# A nanobody against a response regulator domain, mutation by mutation

One aspartate stands out in this binding site. Most of what surrounds it is greasy: a tryptophan, a proline, a methionine, and the leucine, valine and isoleucine side chains of nearby helices. A binder here has to cover that hydrophobic surface and still give the lone acid a partner.

The target is a response regulatory domain-containing protein from the Parcubacteria group, possibly one domain of a longer chain. The binder is a nanobody, and both chains are numbered sequentially from their first residue.

Target sequence: MYKVLFVDDHKPFLEMYSLKFSQSGFETAVCQDSSKVLELARQTRPDIIFLDLVMGKHDGIEVLKQLKSTLETKWIPVVMFSNIDNAADRDLCIKNGASHYLVKIRFTPTELAEYARKVLTLM

Starting nanobody: QVQLVETGGGLVQPGGSLKLSCAASGSSVIILRMGWYRQAPGKQRELVATMTRRGNIESEDSVKGRFTISRDNAKNTVYLQMNSLKPEDTAVYYCNAIGLRGGLVDYWGQGTQVTVSS

Predicted complex (target, then binder):
């Protein structure tokens, strides 16, 4: 069973995606607090992380950098999943090691689960 | 960005062995599946064997029992041990890697010639 970690400060979003992914056969974990993401990733060892770019003043780019600079977590795919749709933010995230940048309004929960399964079957 | 460097090809007699190696180099890309394809003169490129990071293997029936794929994830390197080589195995062998950077991306090496001839 594949493990997915969702990181977002919007609790209703986390609840919706956690439920849909669990119904799709994933084991899911959620994190609202950007300062706790690295510790949670070390403990739960997710197979893929979906990471919101904007979480209060301290943002997903800093979480991304932490994950990619840490030996235990740098090999976990981190997919940015954000309402922000501009090339500069996308390019910056990719430069800092994000595996992909997806815009929330372009995906249903089912489509995101299909994407996650496609990636994970190649792992 | 990702560069695949193949080694180990050459000329060998029937019944002989070769070990191919392919290292993926490049920053910021997670390499998921790696493997080997081959193309003989006048034929289409065909799967030989692939291996995911977790060790799931797919291989072509004609090489099962003779070819063994292995992988060192820390070095992003895939190997192909080829035993009991036959003239029919003569081909250019290409390393393939599927990476995750801005989506799924296929990377290909330039190929290494394997020639099985007496």
């Amino acid at each position: 069973m594949y493990k997915v970690l969702f990181v977002d400060d919007h609790k209703p979003f986390l609840e919706m995606y956690s439920l849909k992914f669990s119904q799709s056969g994933f084991e899911t974990a959620v994190c609202q607090d950007s300062s706790k993401v690295l510790e949670l990733a070390r403990q739960t060892r997710p197979d893929i992380i979906f990471l919101d770019l904007v979480m209060g003043k301290h943002d997903g780019i800093e979480v991304l950098k932490q994950l990619k600079s840490t030996l235990e977590t740098k090999w976990i795919p981190v997919v940015m999943f954000s309402n922000i749709d501009n090339a500069a933010d996308r390019d910056l995230c990719i430069k800092n090691g994000a595996s992909h940048y997806l815009v929330k309004i372009r995906f249903t929960p089912t489509e995101l689960a299909e994407y996650a399964r496609k990636v994970l079957t190649l792992m | 960005q990702v560069q695949l460097v193949e080694t180990g090809g050459g000329l060998v007699q029937p019944g002989g062995s070769l070990k191919l190696s392919c290292a993926a180099s490049g920053s910021s890309v997670i390499i998921l599946r790696m493997g080997w394809y081959r193309q003989a003169p006048g034929k289409q490129r065909e799967l030989v064997a692939t291996m995911t990071r977790r060790g799931n293997i797919e291989s072509e029936d004609s090489v099962k029992g003779r070819f063994t794929i292995s992988r060192d994830n820390a070095k992003n390197t895939v190997y192909l041990q080829m035993n009991s080589l036959k003239p029919e195995d003569t081909a250019v062998y290409y390393c393939n890697a599927i990476g995750l950077r801005g989506g799924l991306v296929d990377y290909w090496g330039q190929g290494t010639q394997v020639t099985v001839s007496s």

The aspartate is D47, in a target loop. Loops also supply W75, P77, S99 and M123; helices supply I94, Y115, K118, V119 and L122; strands supply V79 and H100. In the starting design, R54 in CDR2 forms a salt bridge with D47. I30 and L32 in CDR1, T52 and R53 in CDR2, and I98, L100 and L104 in CDR3 cover greasy surface, while G102 and G103 in CDR3 pair backbone to backbone with target S99.

Every structure and every binding outcome here is computed, not measured, and any of them could be wrong. Each variant is built on the best design so far, and its mutations are kept only if it is predicted to do better.

## I30L

For the I30L variant, the predicted binding affinity improves, and the mutation is carried forward. Residue 30 sits in CDR1, where the isoleucine rests against target P77. The leucine keeps that contact and adds W75, and binder R53 now reaches W75 too. Leucine is no bigger than isoleucine, only branched differently, so the likely benefit is a better fit against the tryptophan.

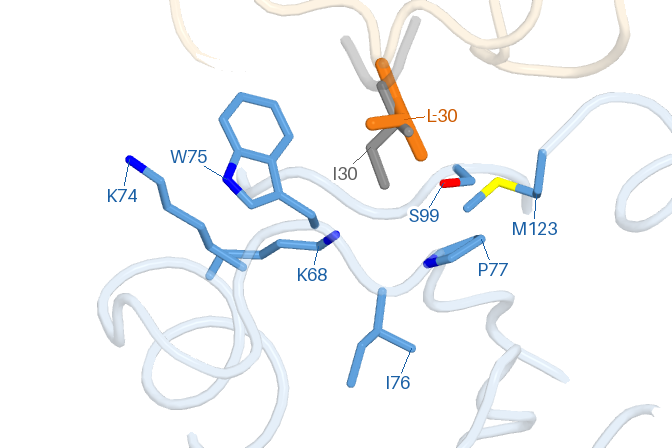
Close-up of I30L, with the old side chain in gray, the new one in orange and target residues, including W75 and P77, in blue. Here and below, any dashes link polar atoms that lie close in one sampled model; the text counts only contacts that most of the models share.

## G102S

Taken alone, the G102S variant is expected to bind the target less tightly than the best design so far, so G102 stays. This CDR3 glycine has no side chain to offer; its backbone hydrogen-bonds with the backbone of target S99. The serine keeps that bond and picks up no new contact. The contacts therefore don't explain the loss. All they show is that keeping the hydrogen bond isn't enough to keep the predicted affinity.

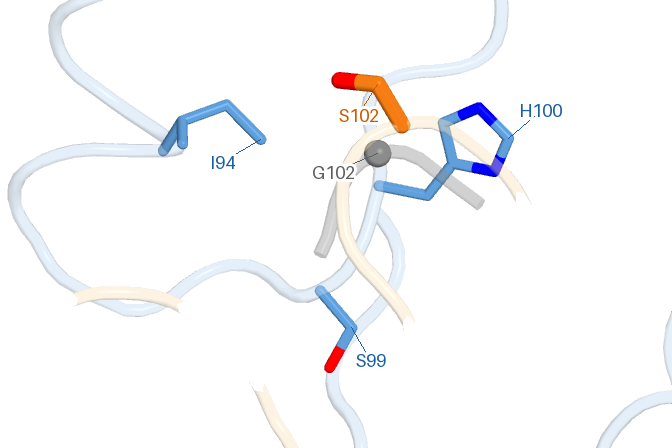
Close-up of G102S, with target residues I94, S99 and H100 drawn.

## R53G+L100F+G102P

Looking at R53G+L100F+G102P, the predicted binding verdict is strongly unfavorable, and none of the three is kept. Before the change, R53 lies against target W75 and M123, L100 touches P77, S99 and V119, and G102 holds its backbone bond to S99. With all three mutations in place, the model finds no pose it trusts, so there are no new contacts to read. Proline is rigid and has no backbone N–H, which makes it a plausible culprit at a position that works through its backbone. But three changes came together, and the blame can't be assigned.

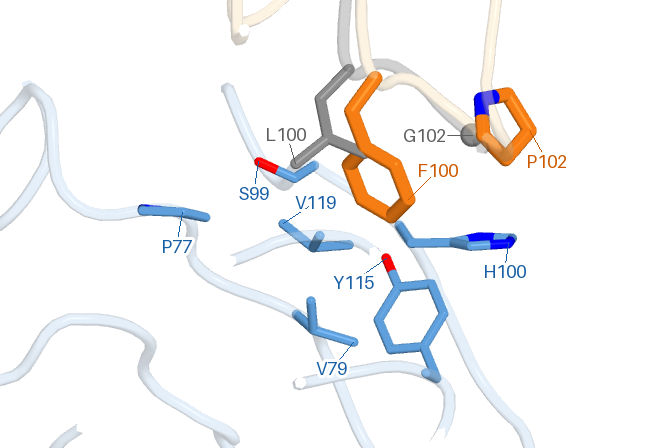
Close-up of L100F and G102P, the variant laid onto the earlier design's pose, with target residues including P77, S99 and V119 drawn.

## R53F

Let's talk about R53F. It isn't predicted to change binding to the target, so the arginine stays for now. In CDR2, R53 lies along target W75 and M123. The phenylalanine keeps W75 but gives up M123, and two neighbors loosen as well: L30 loses W75 and R33 loses L122. An aromatic ring is a natural partner for tryptophan, which may offset those losses.

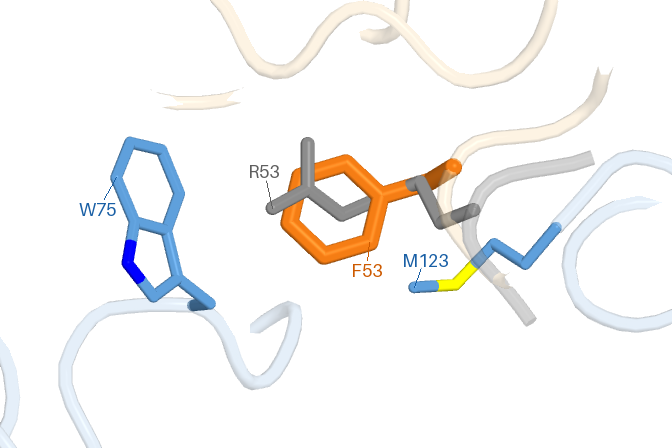
Close-up of R53F, with target residues W75 and M123 drawn.

## R33E+R54Y

R33E+R54Y on the binder: predicted binding far down vs. the best design so far, and both arginines stay. R33, in CDR1, contacts target L122 through both its backbone and its side chain. R54, in CDR2, makes the salt bridge to D47, along with contacts to M123. The variant has no reliable pose. Tyrosine carries no positive charge to pair with D47, so losing the salt bridge probably matters, although R33E changed at the same time and may share the blame.

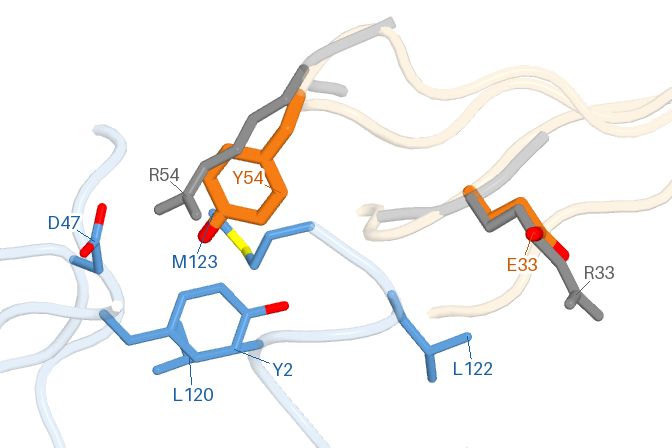
Close-up of R54Y and R33E, the variant laid onto the earlier design's pose, with target residues including D47, L122 and M123 drawn.

## S28N+R53F+L100F

For the S28N+R53F+L100F variant, the predicted binding affinity improves, and all three mutations are carried forward. Residue 28, in CDR1, has no steady contact with the target before or after. F53 touches W75 but not M123, as it did when tested alone. The striking change is at position 100 in CDR3. The leucine reached P77, S99 and V119; the phenylalanine adds V79, H100 and Y115, plus a hydrogen bond from its backbone to S99. The larger aromatic side chain probably covers more of this greasy surface. R53F was neutral by itself, which makes L100F the leading candidate for the gain, but it hasn't been isolated.

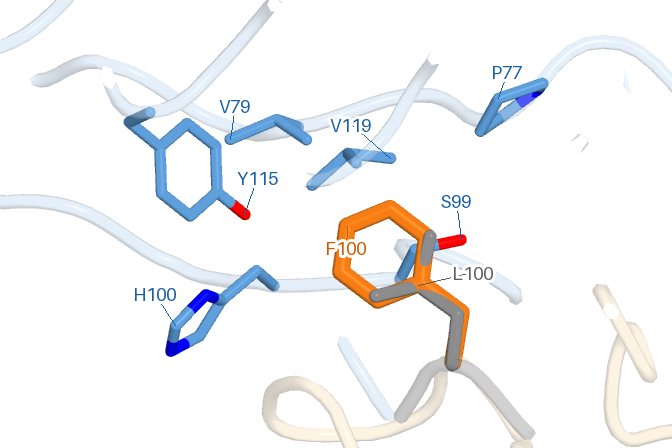
Close-up of L100F, with target residues including V79, H100 and Y115 drawn.

## L30V+G102N

Taken as a pair, L30V+G102N is predicted to bind the target far less tightly than the best design so far, and neither mutation is kept. L30 covers target W75 and P77, and G102 holds the backbone bond to S99. The model can't place the variant with any confidence. Valine is smaller than leucine and may cover less of W75 and P77, while the asparagine puts a polar side chain where serine had already done poorly. Which of the two does the damage is unknown.

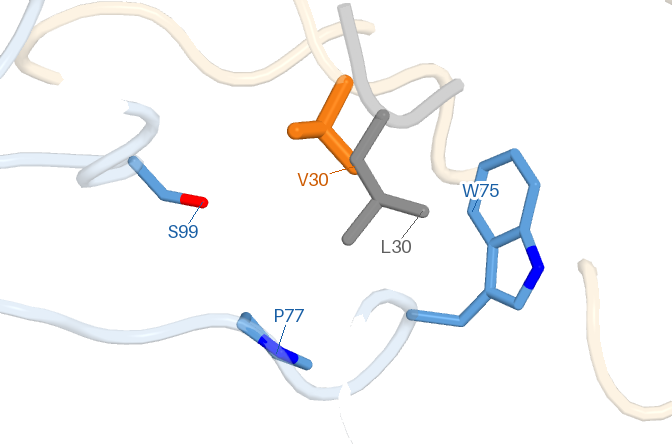
Close-up of L30V, the variant laid onto the earlier design's pose, with target residues W75, P77 and S99 drawn.

## F53N+R54Q+I98S

Looking at F53N+R54Q+I98S, the predicted binding verdict is strongly unfavorable, and the best design so far is unchanged. F53 sits on target W75, R54 bridges to D47, and I98 in CDR3 covers L122. No dependable pose comes out for the variant. Each replacement is polar and uncharged, so the set gives up two greasy contacts and the charge facing D47. That fits a large predicted loss, though it doesn't divide the loss among the three.

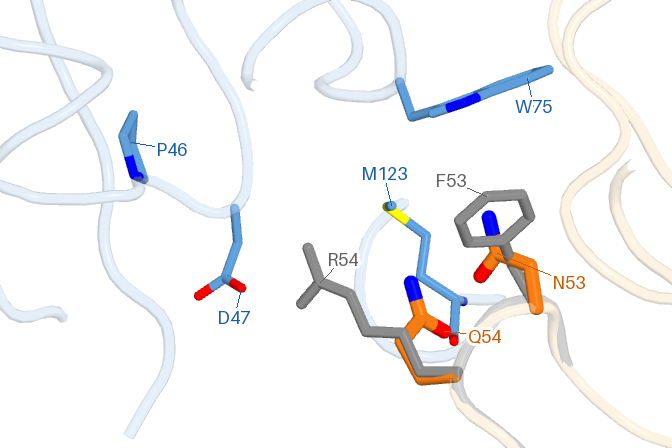
Close-up of R54Q and F53N, the variant laid onto the earlier design's pose, with target residues including D47, W75 and M123 drawn.

## F53R+F100L+L104I

Let's talk about F53R+F100L+L104I. It is predicted to hurt binding to the target, and F53, F100 and L104 all stay. R53 still touches W75, and I104 keeps the leucine's contacts with K118, V119 and L122. L100, however, drops V79, H100 and Y115, along with the backbone hydrogen bond to S99. Elsewhere, the N28 side chain gains a hydrogen bond to the backbone of target K95, while binder R101 loses I94. The smaller side chain at 100 is the most visible deficit, but the mutations weren't separated.

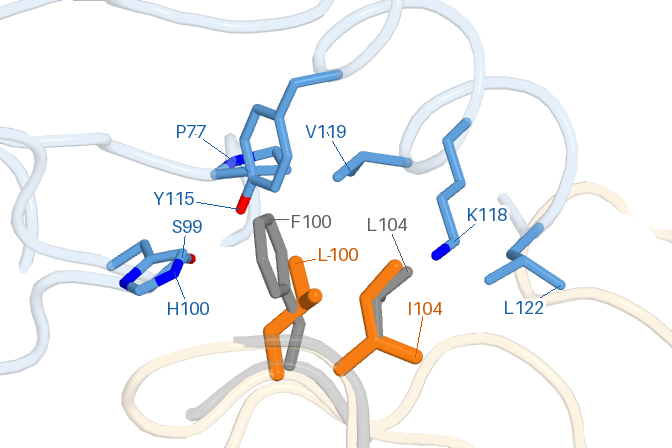
Close-up of F100L and L104I, with target residues including P77, H100, Y115 and V119 drawn.

## L32I+I98L+G102W

L32I+I98L+G102W on the binder: predicted binding far down vs. the best design so far, and nothing is carried forward. Here the model does give a pose, but the binder has shifted. I32 keeps the leucine's contacts with target L122 and M123. L98 no longer holds L122 steadily. W102 loses the backbone bond to S99 and only grazes target F107. R33 and T52 also lose L122, and F100 loses H100. Replacing a glycine with the bulkiest natural side chain may have forced the shift, though the other two mutations can't be cleared.

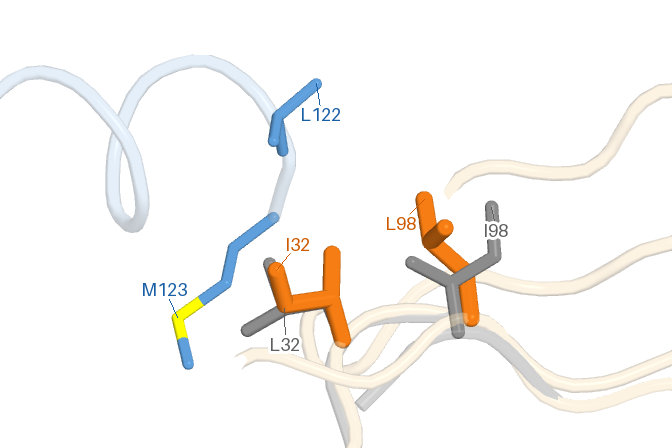
Close-up of L32I and I98L, the old binder laid onto the new pose, with target residues L122 and M123 drawn.

## F100R

For the F100R variant, the predicted binding affinity declines sharply, and F100 stays. This is a single mutation, so the effect belongs to position 100. The phenylalanine touches P77, V79, S99, H100, Y115 and V119; with arginine there, no credible pose remains. A positive charge is probably a poor match for a mostly greasy surface.

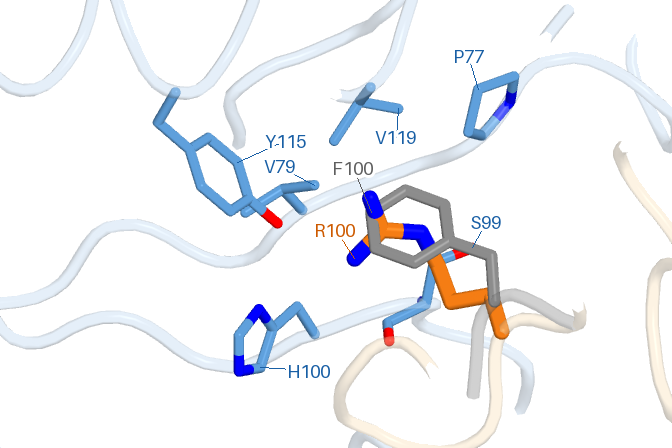
Close-up of F100R, the variant laid onto the earlier design's pose, with target residues including P77, V79, Y115 and V119 drawn.

## R101Y+G102A

Taken as a pair, R101Y+G102A is expected to bind the target more tightly than the best design so far, and both mutations are carried forward. Y101 keeps the arginine's contact with target I94. A102 keeps the backbone bond to S99, and its small methyl group also reaches I94. R33 loses L122 in exchange. Extra greasy contact around I94 is a reasonable explanation, but the credit belongs to the pair.

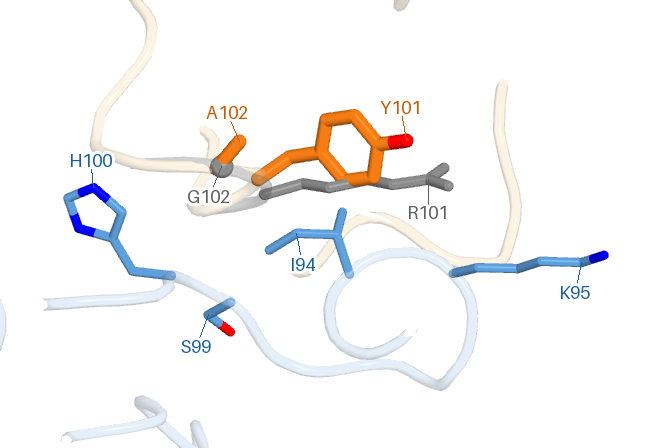
Close-up of G102A and R101Y, with target residues including I94 and S99 drawn.

## F53Y+A102L

Looking at F53Y+A102L, the predicted binding verdict is unfavorable, so F53 and A102 stay. L102 makes the same contacts as the alanine, with I94 and the S99 backbone, and R33 regains L122. Y53, though, makes only fleeting contact with W75, L122 and M123, where F53 sat firmly on W75. That weaker hold may account for the loss, but the larger side chain at 102 could also contribute in ways the contacts don't show.

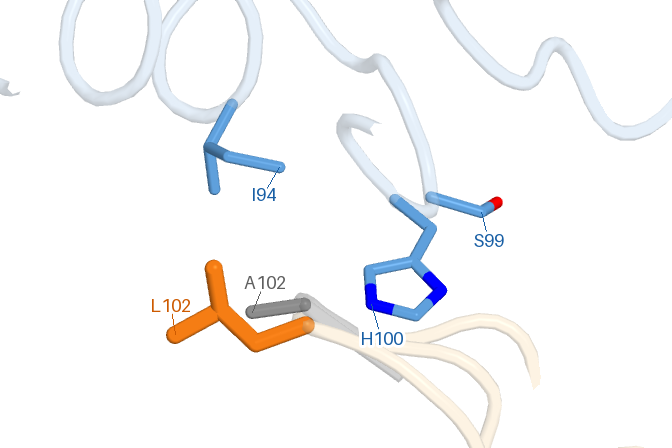
Close-up of A102L, with target residues I94, S99 and H100 drawn.

## T52S+R54H+F100D

Let's talk about T52S+R54H+F100D. It is predicted to hurt binding to the target badly, and all three original residues stay. T52, in CDR2, touches L122 and M123 and hydrogen-bonds through its side chain to the M123 backbone. R54 bridges to D47, and F100 covers its broad patch around V79 and Y115. The variant yields no trustworthy pose. Aspartate puts a charge on that greasy patch, as arginine did when tested alone, so F100D is a strong suspect, though not a proven one.

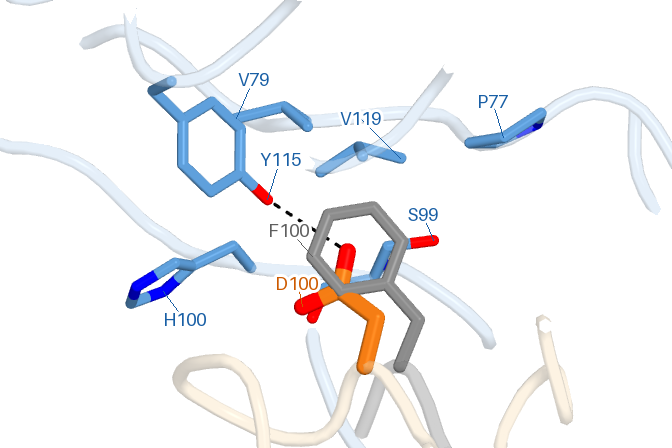
Close-up of F100D, with target residues including P77, V79, Y115 and V119 drawn.

## L30Y+F100N

L30Y+F100N on the binder: predicted binding far down vs. the best design so far, and neither mutation is kept. L30 rests on P77, and F100 spans P77, V79, S99, H100, Y115 and V119. Again the model settles on no pose worth interpreting. Asparagine is smaller and polar, a likely mismatch for the surface F100 covers, but L30Y was changed alongside it.

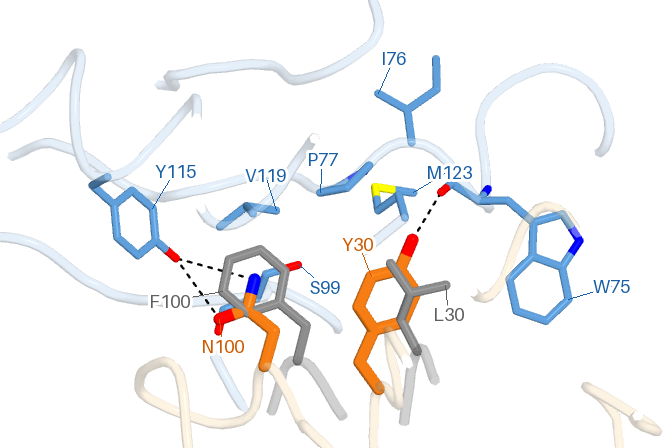
Close-up of F100N and L30Y, with target residues including P77, S99, Y115 and V119 drawn.

## The best design

The best design carries S28N, I30L, R53F, L100F, R101Y and G102A. It is predicted to bind far better than the starting nanobody, with a confidently modelled interface.

Best design: QVQLVETGGGLVQPGGSLKLSCAASGSNVLILRMGWYRQAPGKQRELVATMTFRGNIESEDSVKGRFTISRDNAKNTVYLQMNSLKPEDTAVYYCNAIGFYAGLVDYWGQGTQVTVSS

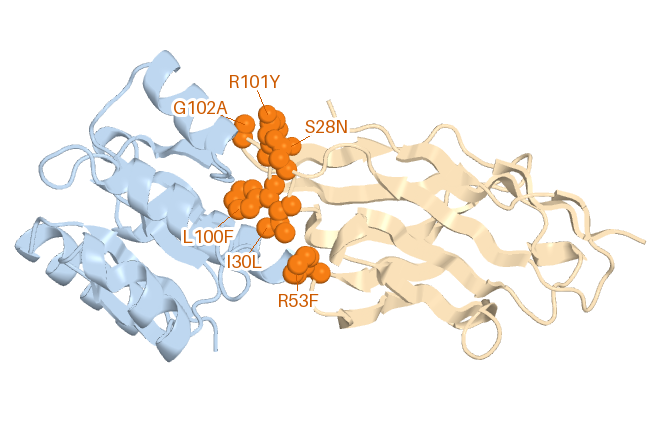
The whole final complex, target in pale blue and binder in pale orange, with the side chains that differ from the start shown as orange spheres.

## What this target wants from a binder

The predictions favor a large aromatic side chain at position 100, facing P77, V79, H100, Y115 and V119. Phenylalanine is the best residue seen there. Arginine alone ruins the modelled binding, and aspartate and asparagine appear only in variants that fail as badly. Leucine is tolerated but looks weaker, though it was never compared with phenylalanine in isolation.

Position 54 should probably keep its arginine for D47. Tyrosine, glutamine and histidine each coincide with a lost pose, always with other mutations present.

Position 102 favors something very small that preserves the backbone bond to S99. Alanine arrived in a winning pair, serine alone was worse, and proline, asparagine, tryptophan and leucine all came in losing combinations. G103 makes a similar bond and was never varied.

Around W75 and P77, leucine at 30 beats isoleucine in a direct test. Phenylalanine at 53 suits W75 but was no better than arginine by itself; glycine, asparagine and tyrosine there appeared only in losing sets. Tyrosine at 101 keeps contact with I94, its own contribution untested.

Greasy side chains at 32, 98 and 104 cover L122 and its neighbors, and T52 adds a hydrogen bond to M123. Changes at these positions came only in losing combinations, so keeping them is the cautious choice. Above all, the predictions advise against charged or polar side chains on the greasy surface, and against bulk at 102.